The target is a Rho termination factor N-terminal domain-containing protein from Idiomarina, possibly just one domain of it.

Target sequence: MSNKSVEVVLSHPARINGEKHQVTGEPIAVDERIAKQLADAGALAQQKPDDDSDSDDGLAKQNKADLIDIAKQLGIDVPSNANKADIIALIEREKGE

The binder is an antibody Fv with a heavy chain (HC) and a light chain (LC), each numbered sequentially.

Starting design: VH: EVQLVESGGGLIQPGGSLRLSCVVSGFTISDYNMSWIRQAPGKGLEWVSVINLRGNIYYADSVKGRFTISRDSSQNTLYLQMNSLRAEDTAVYYCARERSGLDAWGQGTLVTVSS VL: DIQMTQSPSPLSASVGDRVTITCQASQDILILLNWYQQKPGKAPKLLIHDATNLQAGVPSRFSGSGSGTDFTFTISSLQPEDIATYYCQQERSGTRTFGGGTKVEIK

Predicted structure:
Amino acid sequence: MSNKSVEVVLSHPARINGEKHQVTGEPIAVDERIAKQLADAGALAQQKPDDDSDSDDGLAKQNKADLIDIAKQLGIDVPSNANKADIIALIEREKGE
Amino acid sequence: EVQLVESGGGLIQPGGSLRLSCVVSGFTISDYNMSWIRQAPGKGLEWVSVINLRGNIYYADSVKGRFTISRDSSQNTLYLQMNSLRAEDTAVYYCARERSGLDAWGQGTLVTVSS
Amino acid sequence: DIQMTQSPSPLSASVGDRVTITCQASQDILILLNWYQQKPGKAPKLLIHDATNLQAGVPSRFSGSGSGTDFTFTISSLQPEDIATYYCQQERSGTRTFGGGTKVEIK
């Protein structure tokens, strides 16, 4: 994967590279890796099949460290003893199922 | 500077209708889940309804079909339309913001349903 | 709806006592449980979110633990200002429900 920037539109407020970004409806430029993480969390507007399901199977494939990174991008305060299922549930709750 | 202010409570006869309003400041209402919670005199807390940040709506069984939650993002205001009111709906009604718990609450507005 | 059962209710304790309140969910709610304090005539205040996370500004004598269906809220050393009613509340998706509350009184 390259470090090429892509433009995305947030459907949920997110912290990206240490900065808070609100849902404005305007495109923002992010690294492709961050765009994929946001897409896997369902935090991008007009996402295709992952948003169409009632669950985000992309989260279940992530390891715990990557899930913690996604949670941080969404501004979630992850408990220190949370397991993987807990972290996925926190991310899904933040999306507003 | 987060504030939530409820209004629209009062005395109403059974079968009547009321609309509660909750004006918020210090945040944008559509960026959060927003809930109504009620507390009957001398009783515990009872969740009433939520509208989540994606616009999905849920109701407690006790109010389903009678109450309607809505929001107006241009006015930063949450509403609860209450129809077919009953004596057991008598309570203080709170609006609250939700992000990992109900982290900001209004002062409440009293609804009394009595003949 | 997910039912939440709190115990004990009520609870009397002395200043300095360790106070423990339990909350049991009728089905698995993972860690999606919050604890609130309510003083008479006031709106509730969130103390702990997601089973164990203390809200900013909440004294460290308050703590929470548990997951799944069984949760515990602890005041390590009860203070006079802790006279209040305490509620648990589940936040698993869809509905929310509160426990019945535990009124804590100083003896």

The site is the target's last helix, A85 to K95, and the loops on either side. Binder residues carry HC or LC, and all others are the target's. Structures and binding changes alike come from a model's predictions, not from measurement.

## Design 1

Q: What do HC N52D and HC L53A do to the starting design?

A: They are expected to reduce affinity. In CDR-H2, HC N52 packs on G96 and hydrogen-bonds to its backbone, while HC L53 grazes E94 and K95. The variant has no reliable pose, so neither edit can be singled out.

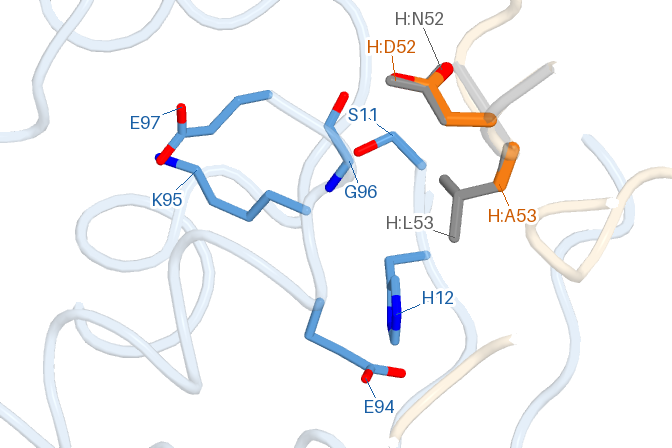
HC N52D and HC L53A overlaid near E94 to E97, with old side chains gray, new ones orange and target residues blue. Here and below, any dashes link polar atoms that lie close in one sampled model; only those that persist from model to model count as bonds in the text.

## Design 2

Q: How does HC D31G fare?

A: Predicted affinity is essentially unchanged. HC D31 in CDR-H1 has no stable contact, and glycine only brushes P13, so little seems to depend on this side chain. The starting design remains the current lead.

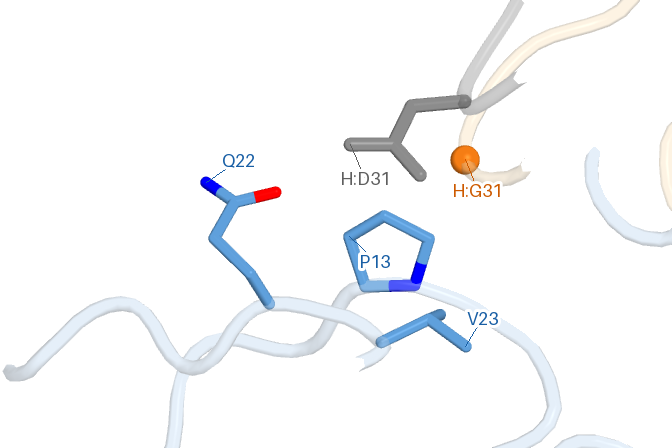
HC D31G near P13, Q22 and V23.

## Design 3

Q: What follows from LC L30F with LC S93A?

A: The pair gives a predicted loss. LC L30 in CDR-L1 lightly touches A85, D86 and A89, and LC S93 in CDR-L3 grazes E97. The variant cannot be placed confidently. Phenylalanine may crowd the helix, though the edits are not separated.

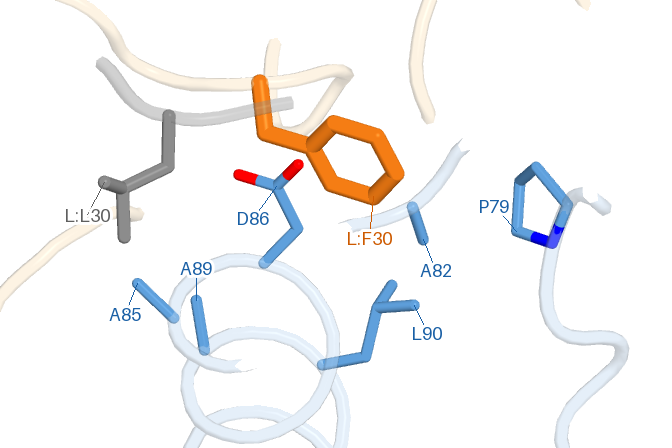
LC L30F near A85, D86 and A89.

## Design 4

Q: What is the effect of HC R99E?

A: It is expected to reduce affinity. HC R99 in CDR-H3 forms a salt bridge with E94 and a hydrogen bond to the L74 backbone. No dependable pose emerges, but glutamate could replace neither interaction and would probably repel E94.

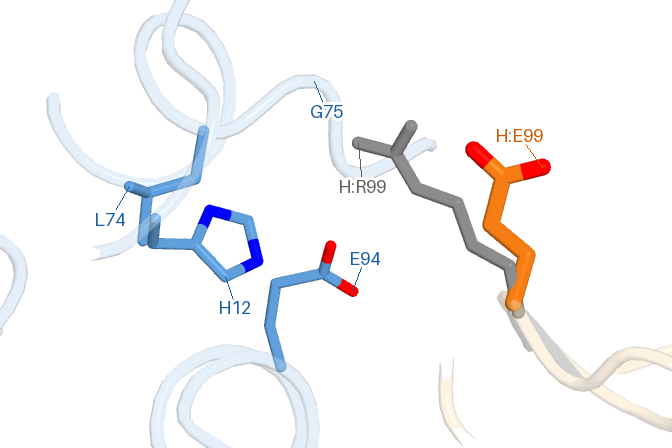
HC R99E overlaid near L74 and E94.

## Design 5

Q: How do HC R54Y and HC R99M perform?

A: The result is a predicted loss, with an uncertain pose. HC R54 packs on K95 and hydrogen-bonds to the G42 and K95 backbones, while HC R99 pairs with E94. Removing both positive charges plausibly weakens attraction to this acidic region.

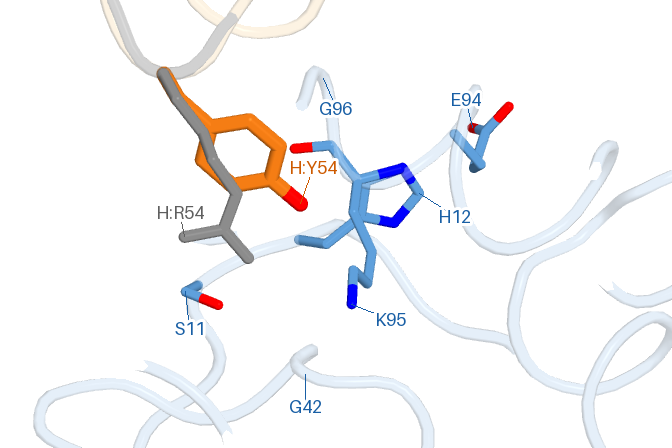
HC R54Y overlaid near G42 and K95.

## Design 6

Q: What comes of HC N33H with HC L53K?

A: A large predicted gain makes this the current lead. HC N33 has no stable contact, whereas histidine hydrogen-bonds to the R93 and E94 backbones. At HC 53, a glancing leucine becomes a lysine that forms a salt bridge with E94 and bonds to its backbone. Both likely suit a helix end, where carbonyls lack partners, but their shares are unknown.

The pose also shifts. HC S30 bonds to K36 and HC N56 to the G96 backbone, while LC I31 leaves L90.

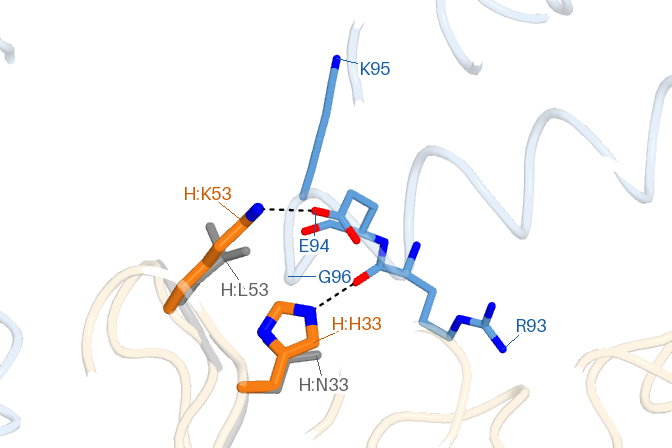
HC N33H and HC L53K near R93 and E94, with the old binder laid onto the new pose.

## Design 7

Q: How do HC I57V and LC I31F compare with the current lead?

A: They are expected to reduce affinity sharply. HC I57 only skims G42 and Q46, while LC I31 packs against P79 and D86. A ring may fit poorly between loop and helix, but without a trustworthy pose the cause stays open.

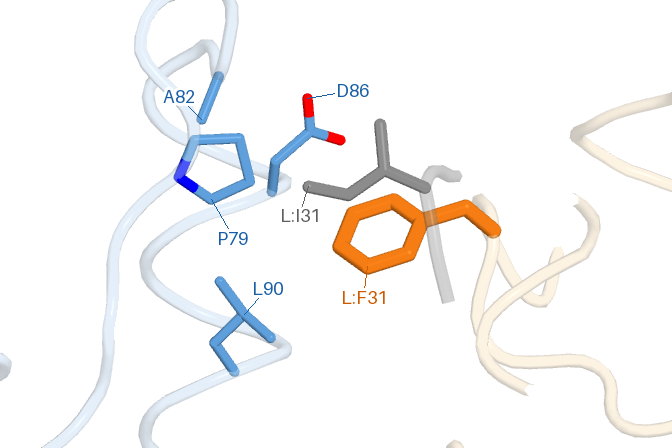
LC I31F near P79, D86 and L90.

## Design 8

Q: What happens with HC S100D and LC L32I?

A: A loss is predicted. HC S100 hydrogen-bonds to R93, whereas aspartate forms a salt bridge there and bonds to the D77 backbone. Isoleucine at LC 32 keeps leucine's packing on L90 and R93 and adds A89. These apparently favorable contacts do not explain the result.

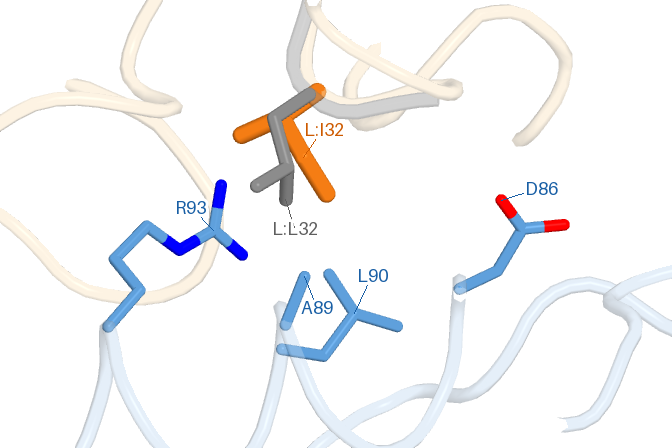
LC L32I near A89, L90 and R93.

## Design 9

Q: What do HC N52S and LC D50Q bring?

A: They bring a large predicted loss and no convincing pose. LC D50 in CDR-L2 packs on L90 and forms a salt bridge with R93, which neutral glutamine cannot make. Serine may also be too short to keep HC N52's bond to G96.

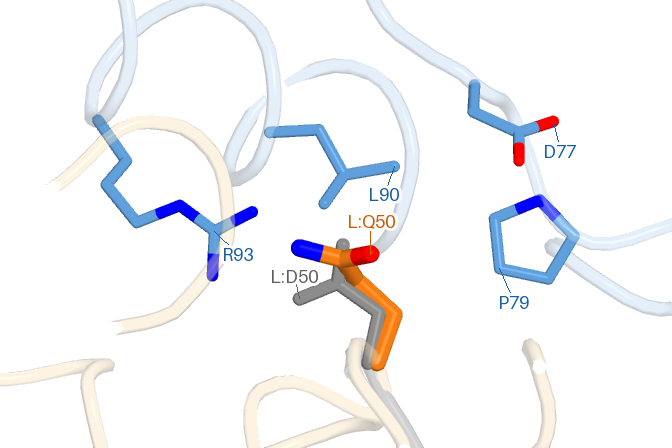
LC D50Q overlaid near L90 and R93.

## Design 10

Q: How does LC L30W fare?

A: It is expected to reduce affinity greatly. Leucine just touches A85, D86 and A89, and the tryptophan variant has no reliable placement. Together with the earlier phenylalanine, this suggests there is little room for a ring here.

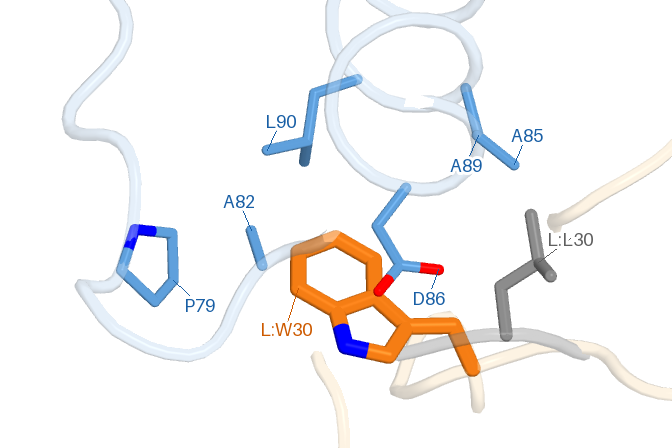
LC L30W near A85, D86 and A89.

## Design 11

Q: What does LC D50P do?

A: The predicted loss is large. Proline gives up L90 and the R93 salt bridge, contacting P79 and N81 instead. The pose shifts, breaking the bonds from HC S30 to K36, HC H33 to R93 and HC N52 to G96. New HC contacts with L74, G75 and E94 apparently do not compensate.

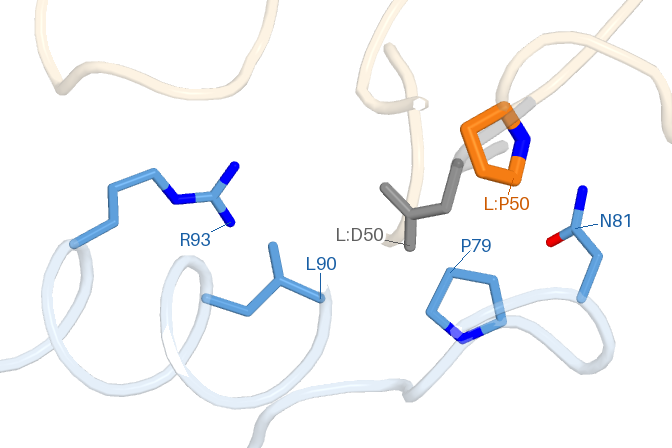
LC D50P near P79, N81, L90 and R93.

## Design 12

Q: What results from HC R99I with LC L32Y?

A: The pair is expected to reduce affinity severely, and the pose is unresolved. Isoleucine cannot make HC R99's polar contacts with L74 and E94. Tyrosine may be too bulky where LC L32 rests on L90 and R93. Either edit could be responsible.

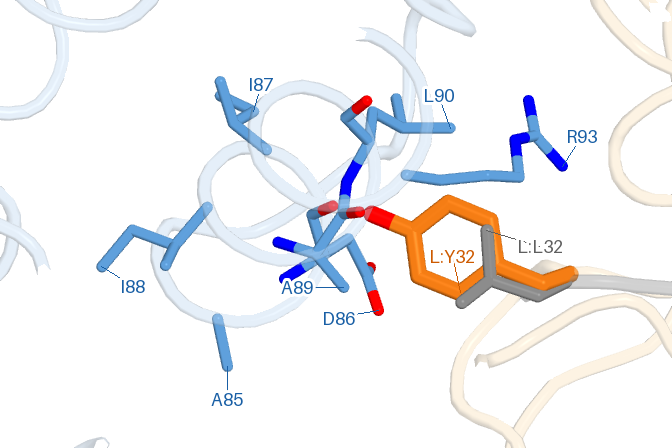
LC L32Y overlaid near A89, L90 and R93.

## Design 13

Q: What is the effect of LC N53L?

A: It is expected to enhance affinity and joins the current lead. LC N53 in CDR-L2 hydrogen-bonds to D77's side chain and backbone and packs on P79. Leucine trades those bonds for packing on both residues, while LC L32 loses R93 and LC H49 loses D77. Covering the nonpolar proline ring may be worth more than hydrogen bonds that water can also supply.

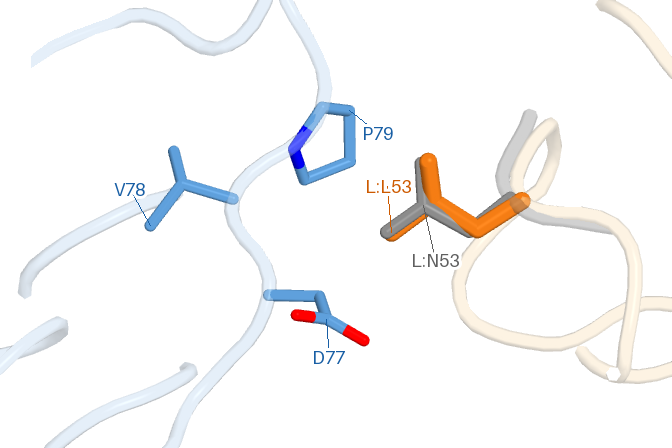
LC N53L near D77, V78 and P79.

## Design 14

Q: How do HC S30T and LC L32A perform?

A: They give a steep predicted loss. Threonine drops HC S30's hydrogen bond to K36 and merely grazes D40. Alanine abandons LC L32's packing on L90 and hardly reaches R93, perhaps leaving a gap. HC N52 also loses its bond to G96, so several causes are possible.

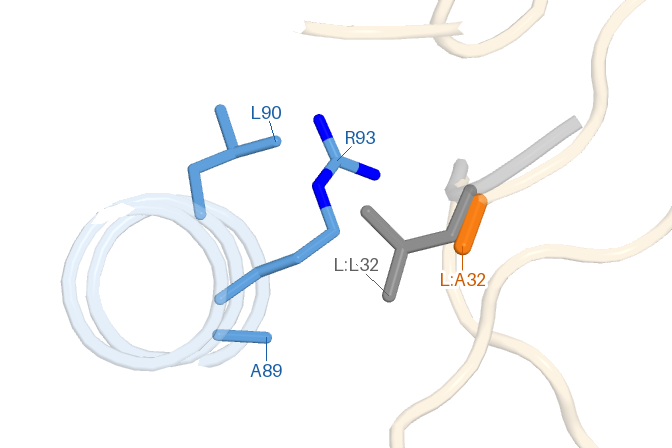
LC L32A near A89, L90 and R93.

## Design 15

Q: What follows from LC D50G?

A: Glycine is expected to reduce affinity. It loses both the L90 packing and the R93 salt bridge, and only brushes P79. LC L32 gains A89 and R93, and HC R99 gains G75, but HC R71 lets go of D40. As with proline, the missing aspartate is a likely cause.

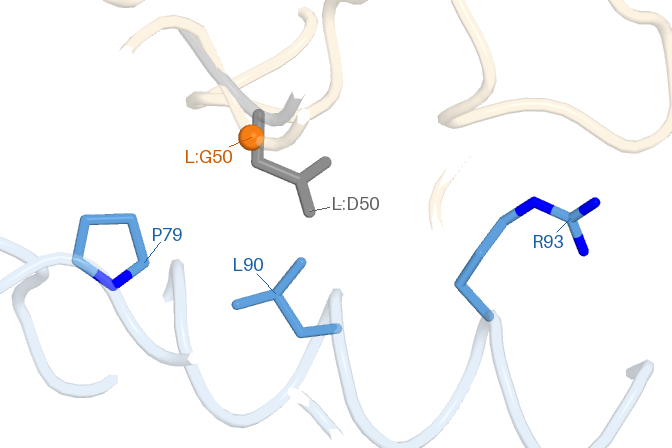
LC D50G near P79, L90 and R93.

## Design 16

Q: What comes of LC L30T with LC L32V?

A: The pair yields a predicted gain and is carried into the current lead. Threonine packs on A89, which leucine only grazes, and valine trades L90 for A89 and R93. LC I31 regains L90, and LC R92 packs on A89 and forms a salt bridge with E92, although HC R71 loses some contact with D40. Shorter branched side chains may let CDR-L1 settle closer to the helix, but neither edit is tested alone.

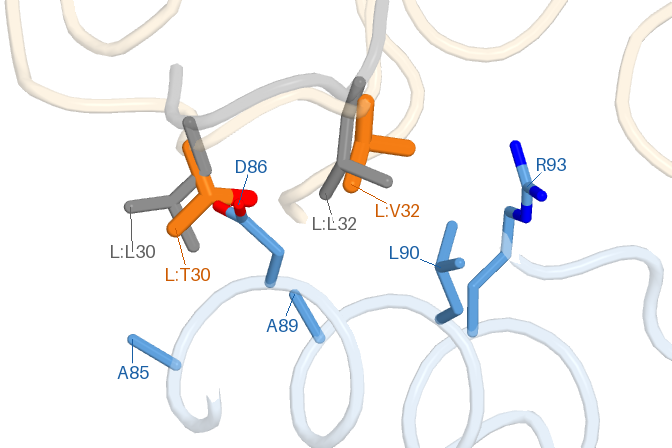
LC L30T and LC L32V near A89, L90 and R93.

## Design 17

Q: What do HC N52H and LC D50Q do?

A: A large loss is predicted. Histidine keeps HC N52's contacts with G96. Glutamine still packs on L90 but exchanges the R93 salt bridge for a bond to the D77 backbone. The pose shifts, and HC S100 loses R93 as HC E98 and HC R99 engage it. The lost charge fits the other LC 50 results, though histidine may contribute.

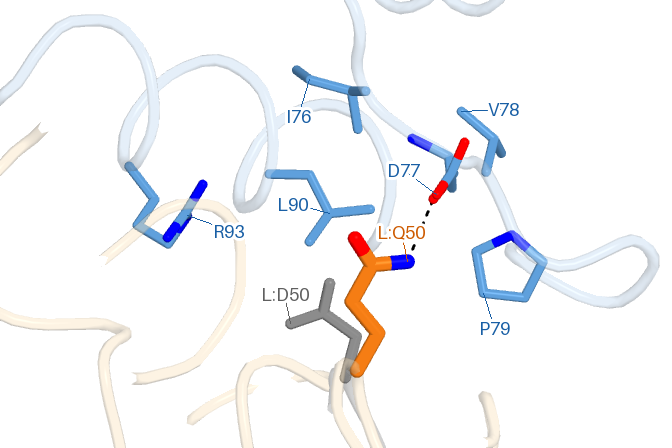
LC D50Q near D77, L90 and R93.

## What the target favors

Design 16 is the best overall, carrying HC N33H, HC L53K, LC L30T, LC L32V and LC N53L. It shows a large predicted gain over the start, with a moderately confident interface.

Final design: VH: EVQLVESGGGLIQPGGSLRLSCVVSGFTISDYHMSWIRQAPGKGLEWVSVINKRGNIYYADSVKGRFTISRDSSQNTLYLQMNSLRAEDTAVYYCARERSGLDAWGQGTLVTVSS VL: DIQMTQSPSPLSASVGDRVTITCQASQDITIVLNWYQQKPGKAPKLLIHDATLLQAGVPSRFSGSGSGTDFTFTISSLQPEDIATYYCQQERSGTRTFGGGTKVEIK

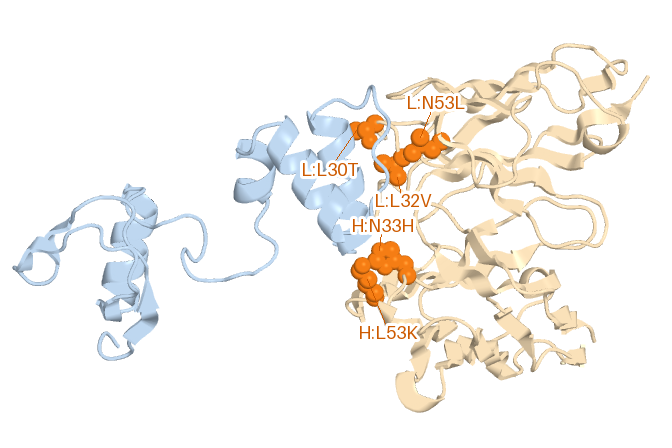
The final complex, with the target pale blue, the binder pale orange and side chains that differ from the start as orange spheres.

The predictions favor surrounding R93 with acidic LC D50 and LC E91 and a small hydroxyl at HC S100. The target's acidic residues suit positive partners: HC K53 for E94, HC R54 for E97 and LC R92 for E92. Polar HC H33, HC N52 and HC N56 bond to the backbone around the helix end. Compact LC T30, LC I31 and LC V32 cover the face formed by D86, A89 and L90, while nonpolar LC L53 lies on P79.

The predictions argue against aromatic rings at LC 30 and, less conclusively, at LC 31 and LC 32. They also disfavor replacing LC D50 or HC R99, although the latter is not among the final design's main contacts. An added salt bridge does not by itself ensure a predicted gain.